Student: The target is excinuclease ABC subunit C from Roseivirga.

Target sequence: MAYGGSVYILTNKNKTTLYTGVTSDLGARLRQHRNKAFPNSFTARYNLTVLVYMEHFSSIEEAIQREKAIKAKTRANKEKLIDSVNPNWDDLANEVLNW

Starting antibody Fv, numbered sequentially along each chain: VH: QVQLVQSGSELKKPGASVKVSCKASGYNFRKYLINWVRQAPGQGLEWMGWIIAFLVKPTYAQGFTGRFVFSLDTSVSTAYLQISSLKAEDTAVYYCARPMHPGYSETGGNGPFDVWGQGTTVTVSS VL: DIQMTQSPSTLSASVGDRVTITCRASQSISDKLAWYQQKPGKAPKLLIYKASSLQSGVPSRFSGSGSGTEFTLTISSLQPDDFATYYCQQDYSASSTFGQGTKLEIK

Predicted structure:
């Protein structure tokens, strides 16, 4: 089954820093974040390991366009987006990693 | 094999409640939306909404935000549709269906439904 | 909500005929259009997705075309197994909608 692309938002334990990303394989990407495969990356340096938002698209091109739209949002509007589907800001990573 | 198997037909009186089950097998239940679709006798298909394990609230189509409740039991890979205060107009076949692509998209895009349950007939009569 | 309108509502045809069913969207849905076949007492079966992509296991006599607001399903040479009701569905928005259906009957 073809997965296309995913847009996601990571945060740290204290929920002070948000990171928006896009990937063709969200599970593999989350494992990379947890294993700090890129130790000098922004997400590794700020310990952004908590997955608070995700969307999936049938094509990577759609996911890239959505990522750009989300990155253009203010912090407050990103929080509204997260709150609309994940108001407790639960870590969704375990759901994805068990996929 | 990827399957959705629904509970059996129900005969109910107006004012009663019904709970239809949809048991999934052959895939990771948590990864995919479960959609509900209604088909009244002799009528077309009507999308009712969807639910997925990792979101707090289901999404309901307009017209289905009252007496219709979607829920899940992930321990047995089963989705449920509960209809309360049944009316004669609720007489229909109710389908559960899985979209082609896993995950969630606020703007759509999980693809069409490539797996369907066999349908559950709910008949509401005096 | 995006309204999907199918035509015709009923179509009579003979085995071997070429048949075309049309689906119109109330606004552009890009290529996010699917076609289903439903036989009496059975669940719908996916035939076409993304307007023109054939689902696995579906005979090549089925084809789809279109983008934007107008879409067609074509059966190039009708077989006895093809008499059924056909539905289009948009999956462009999270609030998905179906067309009202086209019943294909034997002449």
């Amino acid at each position: 089954m073809a997965y296309g692309g995913s847009v996601y938002i990571l945060t740290n334990k204290n929920k002070t820093t948000l990171y928006t990303g896009v990937t063709s394989d969200l599970g593999a990407r989350l494992r990379q974040h947890r294993n700090k495969a890129f130790p000098n990356s922004f997400t590794a340096r700020y310990n952004l390991t908590v997955l608070v938002y995700m969307e999936h698209f049938s094509s990577i091109e759609e996911a890239i366009q959505r990522e750009k739209a989300i990155k253009a949002k203010t912090r407050a509007n990103k929080e509204k987006l997260i709150d609309s589907v994940n108001p407790n800001w639960d870590d969704l990573a375990n759901e994805v990693l068990n996929w | 094999q990827v399957q959705l198997v629904q509970s059996g037909s129900e005969l109910k009186k107006p004012g009663a409640s019904v709970k239809v089950s949809c048991k999934a097998s052959g895939y990771n239940f948590r990864k995919y939306l479960i959609n509900w679709v209604r088909q009244a006798p002799g009528q077309g298909l009507e999308w009712m909404g969807w639910i997925i394990a990792f979101l707090v609230k289901p999404t309901y189509a307009q017209g289905f935000t009252g007496r219709f409740v979607f829920s899940l039991d992930t321990s047995v890979s089963t989705a449920y549709l509960q209809i309360s205060s049944l009316k004669a107009e609720d007489t229909a076949v109710y389908y559960c269906a899985r979209p082609m692509h896993p995950g969630y998209s606020e703007t759509g895009g999980n693809g069409p439904f490539d797996v369907w349950g066999q349908g559950t007939t709910v008949t509401v009569s005096s | 909500d995006i309204q999907m309108t199918q035509s015709p509502s009923t179509l009579s045809a003979s085995v071997g005929d070429r048949v075309t069913i049309t689906c119109r969207a109330s606004q552009s849905i890009s290529d996010k259009l699917a076609w289903y076949q439903q036989k009496p007492g059975k669940a719908p079966k996916l035939l076409i997705y993304k307007a023109s992509s054939l689902q696995s296991g579906v005979p090549s006599r089925f084809s789809g075309s279109g983008s934007g607001t107008e879409f067609t399903l074509t059966i190039s040479s009708l077989q006895p197994d093809d008499f059924a009701t056909y539905y289009c569905q948009q999956d462009y928005s999270a609030s998905s909608t179906f067309g009202q259906g086209t019943k294909l009957e034997i002449k």

Tutor: All the structures and binding changes here are computational predictions, not measurements.

Student: The first step is VL p.Lys32Arg. This CDR-L1 lysine hydrogen-bonds to target Ser58 and forms a salt bridge with target Glu62. Does arginine improve recognition?

Tutor: No, predicted recognition worsens, so the starting design remains our reference. No reliable pose emerges to explain why, but keeping the positive charge is apparently not enough.

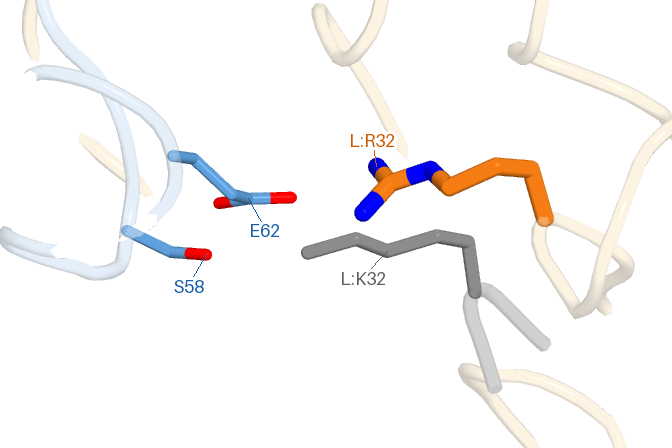
VL p.Lys32Arg beside target Ser58 and Glu62, with the old side chain gray, the new one orange and target residues blue. Each close-up shows one of several predicted models, with close polar atoms joined by dashes; the discussion ignores those that don't recur across predictions.

Student: VH Ser105, in CDR-H3, only grazes target Glu55, His56 and Phe57. Should p.Ser105Ile be avoided?

Tutor: Yes, predicted binding drops. The variant cannot be placed with confidence, so crowding of that target strand by the branched side chain is only a guess.

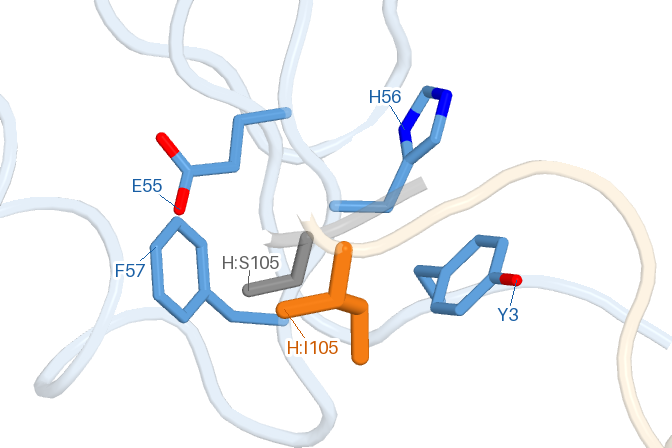
VH p.Ser105Ile near target Glu55, His56 and Phe57.

Student: VH Pro102 rests on target Tyr3, while VH Tyr104 lies against target Glu55 and Val85 and pairs backbones with His56. Quick check on p.Pro102Glu with p.Tyr104Ile: gain, loss, or wash?

Tutor: A predicted loss, with no dependable pose. Losing proline's rigidity or the aromatic ring could unsettle CDR-H3, but their effects cannot be separated.

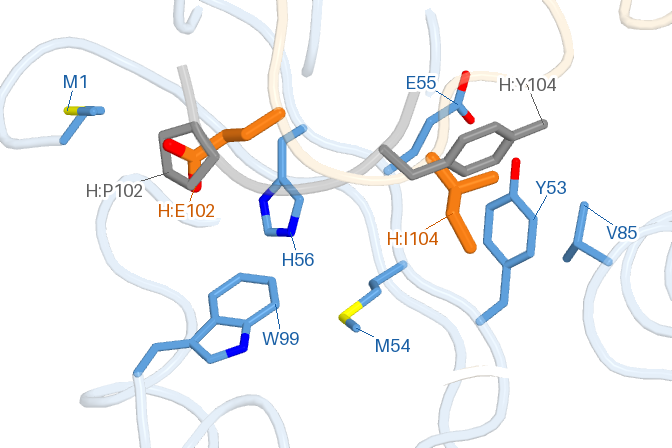
VH p.Pro102Glu and p.Tyr104Ile with target Met1, Glu55, His56 and Val85.

Student: VH Glu106 hydrogen-bonds to target Tyr53 and forms a salt bridge with Arg66. Its backbone bonds to target Glu55, whose like charge is close by. What does VH p.Glu106Tyr do to affinity alongside VL p.Lys32Tyr, which replaces the partner of target Ser58 and Glu62?

Tutor: The pair reduces predicted affinity, and the binding geometry is uncertain. Both substitutions remove a charge used in a salt bridge, though neither can be blamed alone.

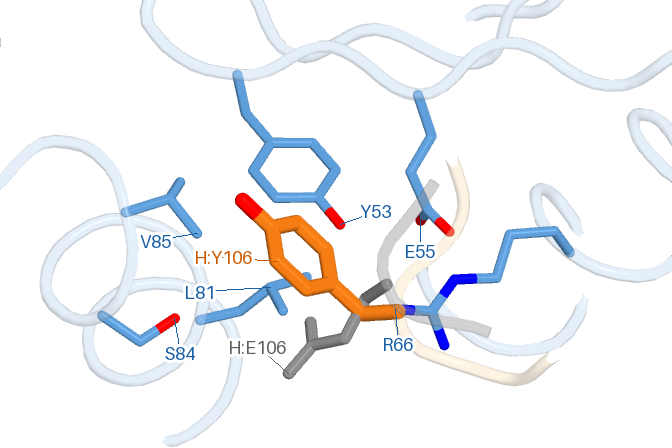
VH p.Glu106Tyr among target Tyr53, Glu55, Arg66 and Val85.

Student: Is binding lost with VH p.Tyr104Asp, replacing the ring against target Glu55 and Val85?

Tutor: Yes, modelled binding declines. There is no trustworthy pose, but aspartate would plausibly give up nonpolar contact and bring negative charge near target Glu55.

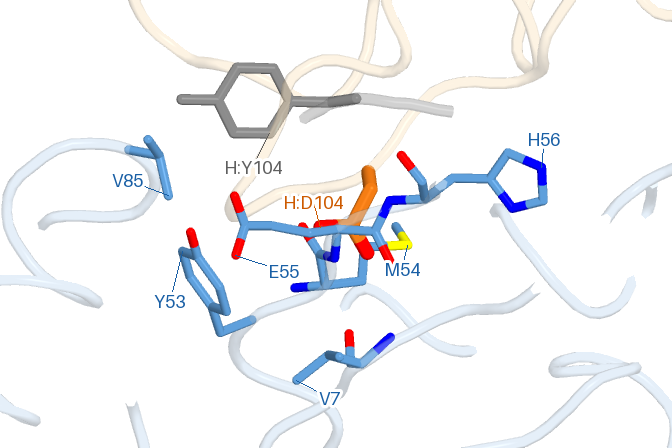
VH p.Tyr104Asp laid onto the earlier design's pose, near target Met54, Glu55, His56 and Val85.

Student: VH Asn28, in CDR-H1, brushes target Asn98 and Trp99, and VH His101 leans on target Ser58. Do p.Asn28Arg and p.His101Gln together improve recognition?

Tutor: Yes, predicted recognition improves, and this becomes the reference. VH Arg28 lies against target Trp99 and hydrogen-bonds to the Asn98 backbone. VH Gln101 keeps the contact with target Ser58 and bonds to the Tyr3 backbone.

Neighbours shift too. VH Tyr104 moves from target Glu55 to Met54, VH Ser105 gains a hydrogen bond to target Glu55, and VH Glu106 loses both its repulsion with target Glu55 and its bridge to Arg66. Either substitution, or both, could be responsible.

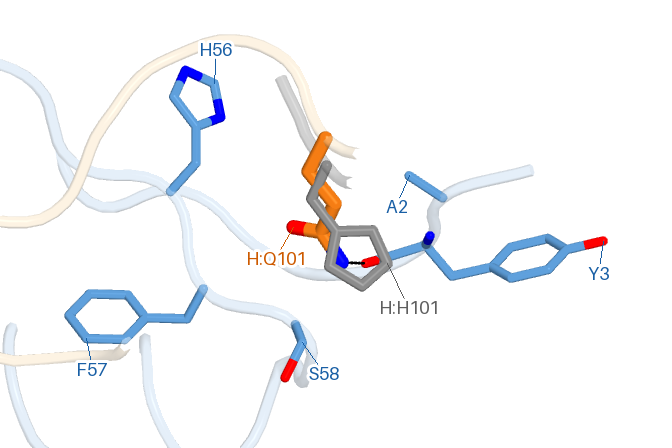
VH p.His101Gln beside target Tyr3, His56 and Ser58.

Student: VH Glu106 now sits against target Glu55 and Val85, its backbone still bonded to Glu55. Should p.Glu106Ile be avoided?

Tutor: No, it greatly boosts predicted binding and joins the reference. Isoleucine keeps the backbone bond and the contact with target Val85, while VH Thr107 comes against target Arg66. A nonpolar side chain probably suits the valine better and avoids burying one acid beside another.

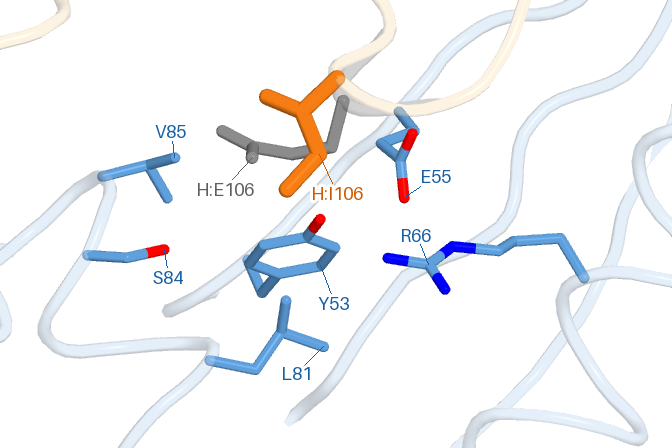
VH p.Glu106Ile among target Tyr53, Glu55, Leu81 and Val85.

Student: VH p.Arg28Gly removes the side chain reaching target Asn98 and Trp99. Gain, loss, or wash?

Tutor: A predicted wash, and the reference keeps arginine. Glycine makes no lasting contact, and VH Leu55 slips off target Val85. The arginine's contacts therefore seem dispensable, hinting that VH Gln101 matters more in the earlier pair, without proving it.

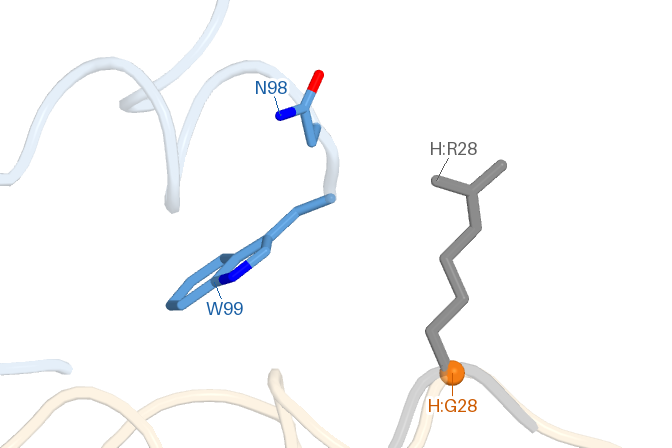
VH p.Arg28Gly beside target Asn98 and Trp99.

Student: Take that same arginine, and VH Ile106, which touches target Val85 and bonds through its backbone to Glu55. Excuse the basic question, but what do p.Arg28Lys and p.Ile106Arg do to affinity?

Tutor: They reduce computed affinity. Both new residues keep their predecessors' contacts, so those don't explain it. Since VH position 28 tolerates glycine, I suspect the charge beside target Val85, but this step does not isolate it.

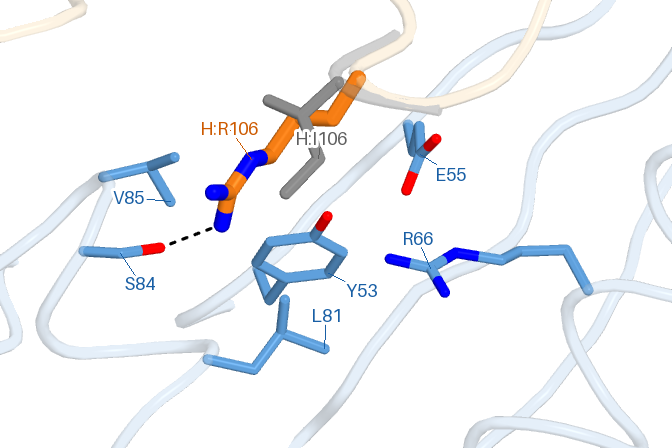
VH p.Ile106Arg among target Glu55, Arg66, Leu81 and Val85.

Student: VH Tyr104 rests on target Met54, hydrogen-bonds to its backbone, and pairs backbones with target His56. Is binding lost with p.Tyr104Phe?

Tutor: No, predicted binding is gained, and phenylalanine enters the reference. The hydrogen bond to target Met54 goes, while the ring contact and backbone pairing stay. The hydroxyl may cost more to pull out of water than its bond repays.

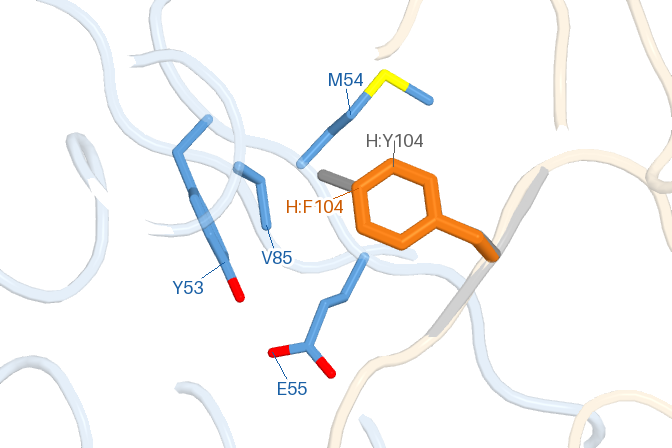
VH p.Tyr104Phe beside target Tyr53, Met54, Glu55 and Val85.

Student: VH Ser105 hydrogen-bonds to target Glu55 and touches Phe57, and VH Arg28 still meets target Asn98 and Trp99. Does p.Arg28Pro with p.Ser105Asn improve recognition?

Tutor: No, modelled recognition worsens. Proline makes no stable contact. Asparagine touches target Glu55 and Phe57 and bonds to the His56 backbone, but serine's bond to Glu55 is gone, as is the one from the VH Thr107 backbone. That disruption may matter, although proline could also distort CDR-H1, where VH Arg30 stops nestling against target Glu95.

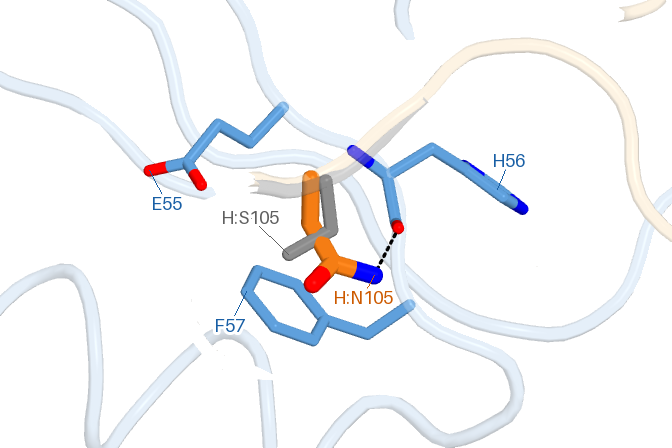
VH p.Ser105Asn beside target Glu55, His56 and Phe57.

Student: VL Lys32 still bonds to target Ser58 and pairs its charge with Glu62. Should p.Lys32Thr be avoided?

Tutor: Yes, expected binding drops. Threonine hardly reaches either partner, and VH Gln101 loses touch with target Ser58. A short, neutral side chain presumably cannot make up for the salt bridge.

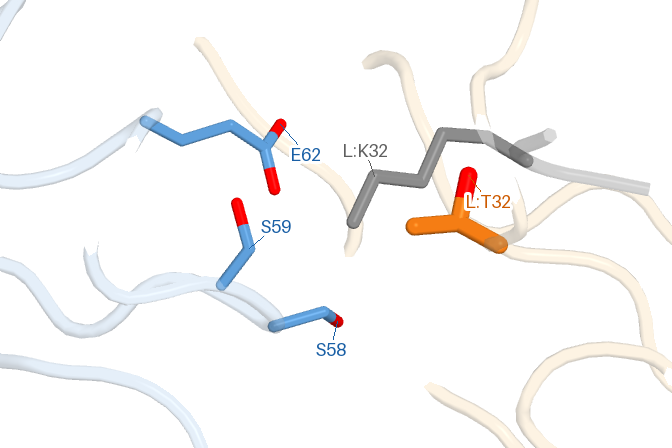
VL p.Lys32Thr near target Ser58, Ser59 and Glu62.

Student: VH p.Ser105Met replaces the serine that bonds to target Glu55 and touches Phe57. Gain, loss, or wash?

Tutor: A large predicted loss. Methionine still touches target Phe57 but loses the hydrogen bond, and VH Gln101 parts from target His56. New contacts elsewhere, with target Tyr53 and Leu92, don't compensate. Taken with isoleucine and asparagine, this suggests the position suits a small hydroxyl side chain.

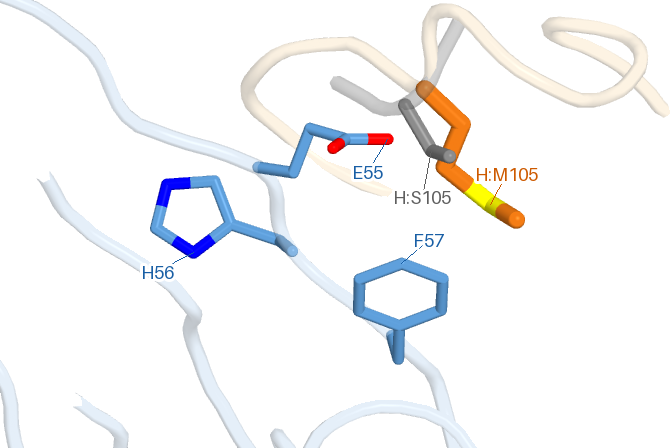
VH p.Ser105Met beside target Glu55, His56 and Phe57.

Student: VH Leu55, in CDR-H2, sits against target Val85. What does p.Leu55Phe do to affinity?

Tutor: It sharply reduces predicted affinity. The ring reaches target Asn86 and Leu92 as well as Val85, but VH Val56 leaves target Pro87 and VH Thr107 loses its backbone bond to target Glu55. The extra bulk seems to gain contacts at its neighbours' expense.

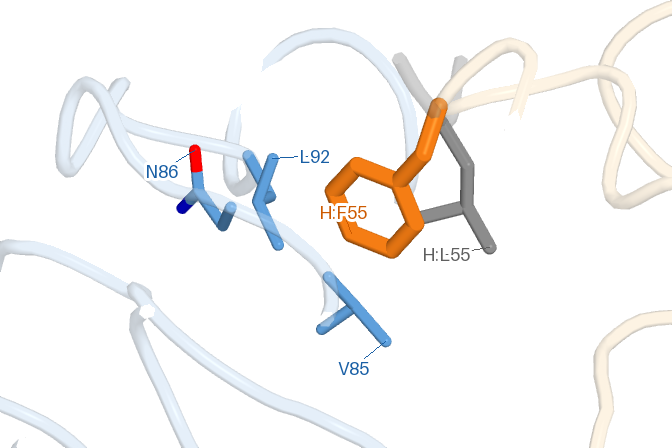
VH p.Leu55Phe beside target Val85, Asn86 and Leu92.

Student: Is binding lost with VH p.Leu55Ser, which puts a smaller residue in place of that leucine on target Val85?

Tutor: Yes, predicted binding declines. Serine only skims the valine, probably giving up useful hydrophobic contact. Leucine appears to fit between too small and too bulky.

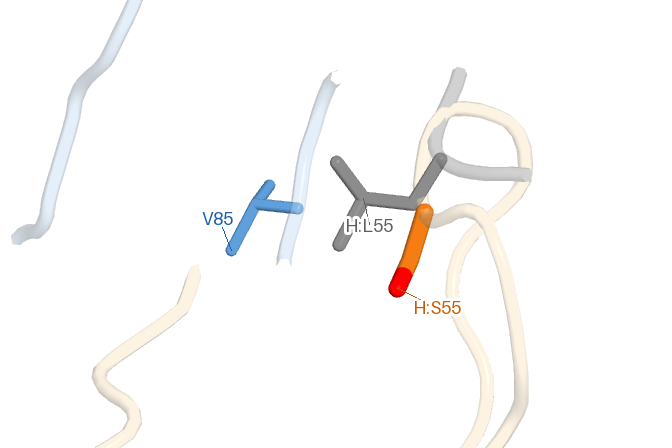
VH p.Leu55Ser beside target Val85.

Student: VH Leu33, in CDR-H1, has no persistent target contact, whereas VL Lys32 holds target Ser58 and Glu62. Does VH p.Leu33Pro with VL p.Lys32Thr improve recognition?

Tutor: No, computed recognition worsens. Proline likewise stays out of regular contact, and threonine again scarcely meets lysine's partners. The threonine substitution is unfavorable alone, so it could account for this result; proline's own effect is unclear.

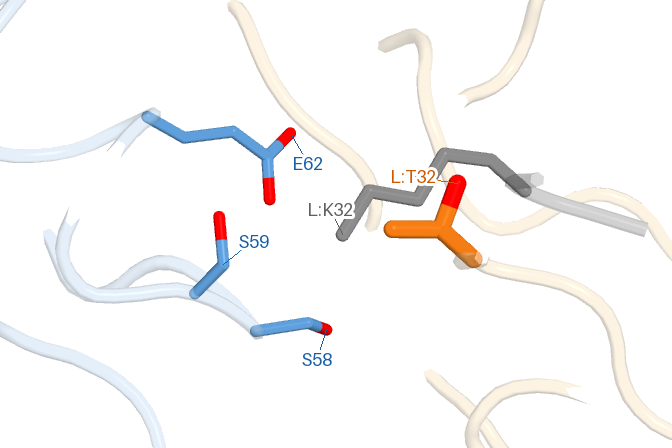
VL p.Lys32Thr with target Ser58, Ser59 and Glu62.

Student: VH Thr107 hydrogen-bonds to target Glu55 through both backbone and side chain, and leans on target Arg66. Should p.Thr107Asp be avoided?

Tutor: Yes, predicted binding drops steeply. Aspartate forms a salt bridge with target Arg66 but loses the bonds to Glu55. The bridge probably cannot repay that loss, especially with another acid so near.

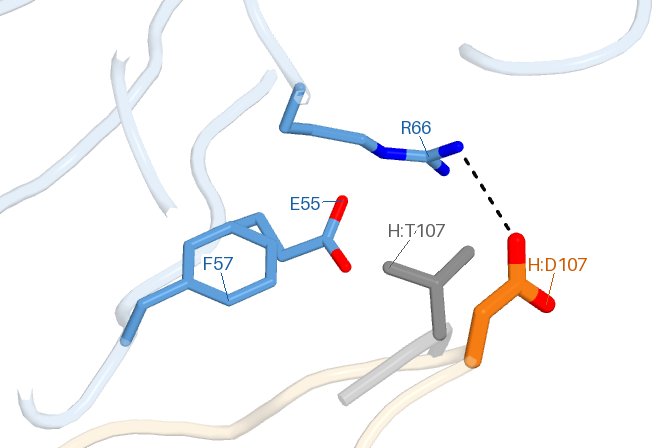
VH p.Thr107Asp beside target Glu55, Phe57 and Arg66.

Student: Which design comes out best overall?

Tutor: The reference carrying VH p.Asn28Arg, p.His101Gln, p.Tyr104Phe and p.Glu106Ile, with VL unchanged. It is predicted to bind far better than the start, and its interface is modelled with confidence.

Final sequence: VH: QVQLVQSGSELKKPGASVKVSCKASGYRFRKYLINWVRQAPGQGLEWMGWIIAFLVKPTYAQGFTGRFVFSLDTSVSTAYLQISSLKAEDTAVYYCARPMQPGFSITGGNGPFDVWGQGTTVTVSS VL: DIQMTQSPSTLSASVGDRVTITCRASQSISDKLAWYQQKPGKAPKLLIYKASSLQSGVPSRFSGSGSGTEFTLTISSLQPDDFATYYCQQDYSASSTFGQGTKLEIK

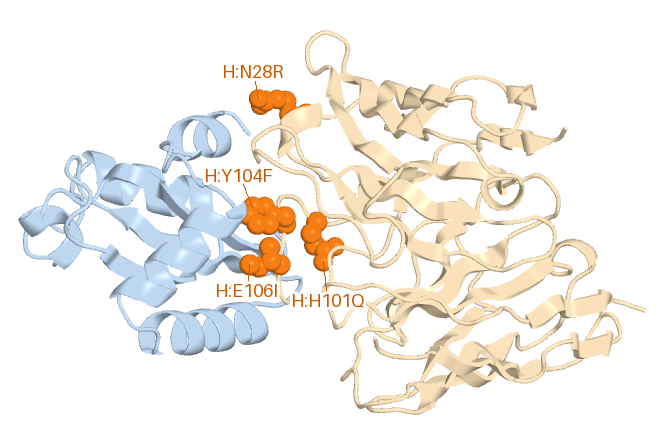
The whole final complex, with the target pale blue, the binder pale orange and side chains that differ from the start as orange spheres.

Student: So what does this target want from a binder?

Tutor: The predictions favor a CDR-H3 lying along the target strand from Met54 to Phe57, held by backbone hydrogen bonds. In VH, that means a nonpolar aromatic ring at 104, a small serine at 105, an aliphatic residue at 106 and threonine at 107, with both hydroxyls bonding to target Glu55. VH Gln101 is favored too, though only as part of a pair.

Around that core, they favor VH Leu55 against target Val85 and VL Lys32 reaching target Ser58 and Glu62. VH Arg30, Lys31 and Phe54 cover the target's Glu95 and Trp99 patch but are untested, and VH position 28 can do without its side chain.

They argue against charge at VH 104, 106 or 107, extra bulk at VH 55 or 105, serine at VH 55, and replacing VL Lys32, even with arginine. An added contact or salt bridge is not expected to help when it costs the hydrogen bonds to target Glu55.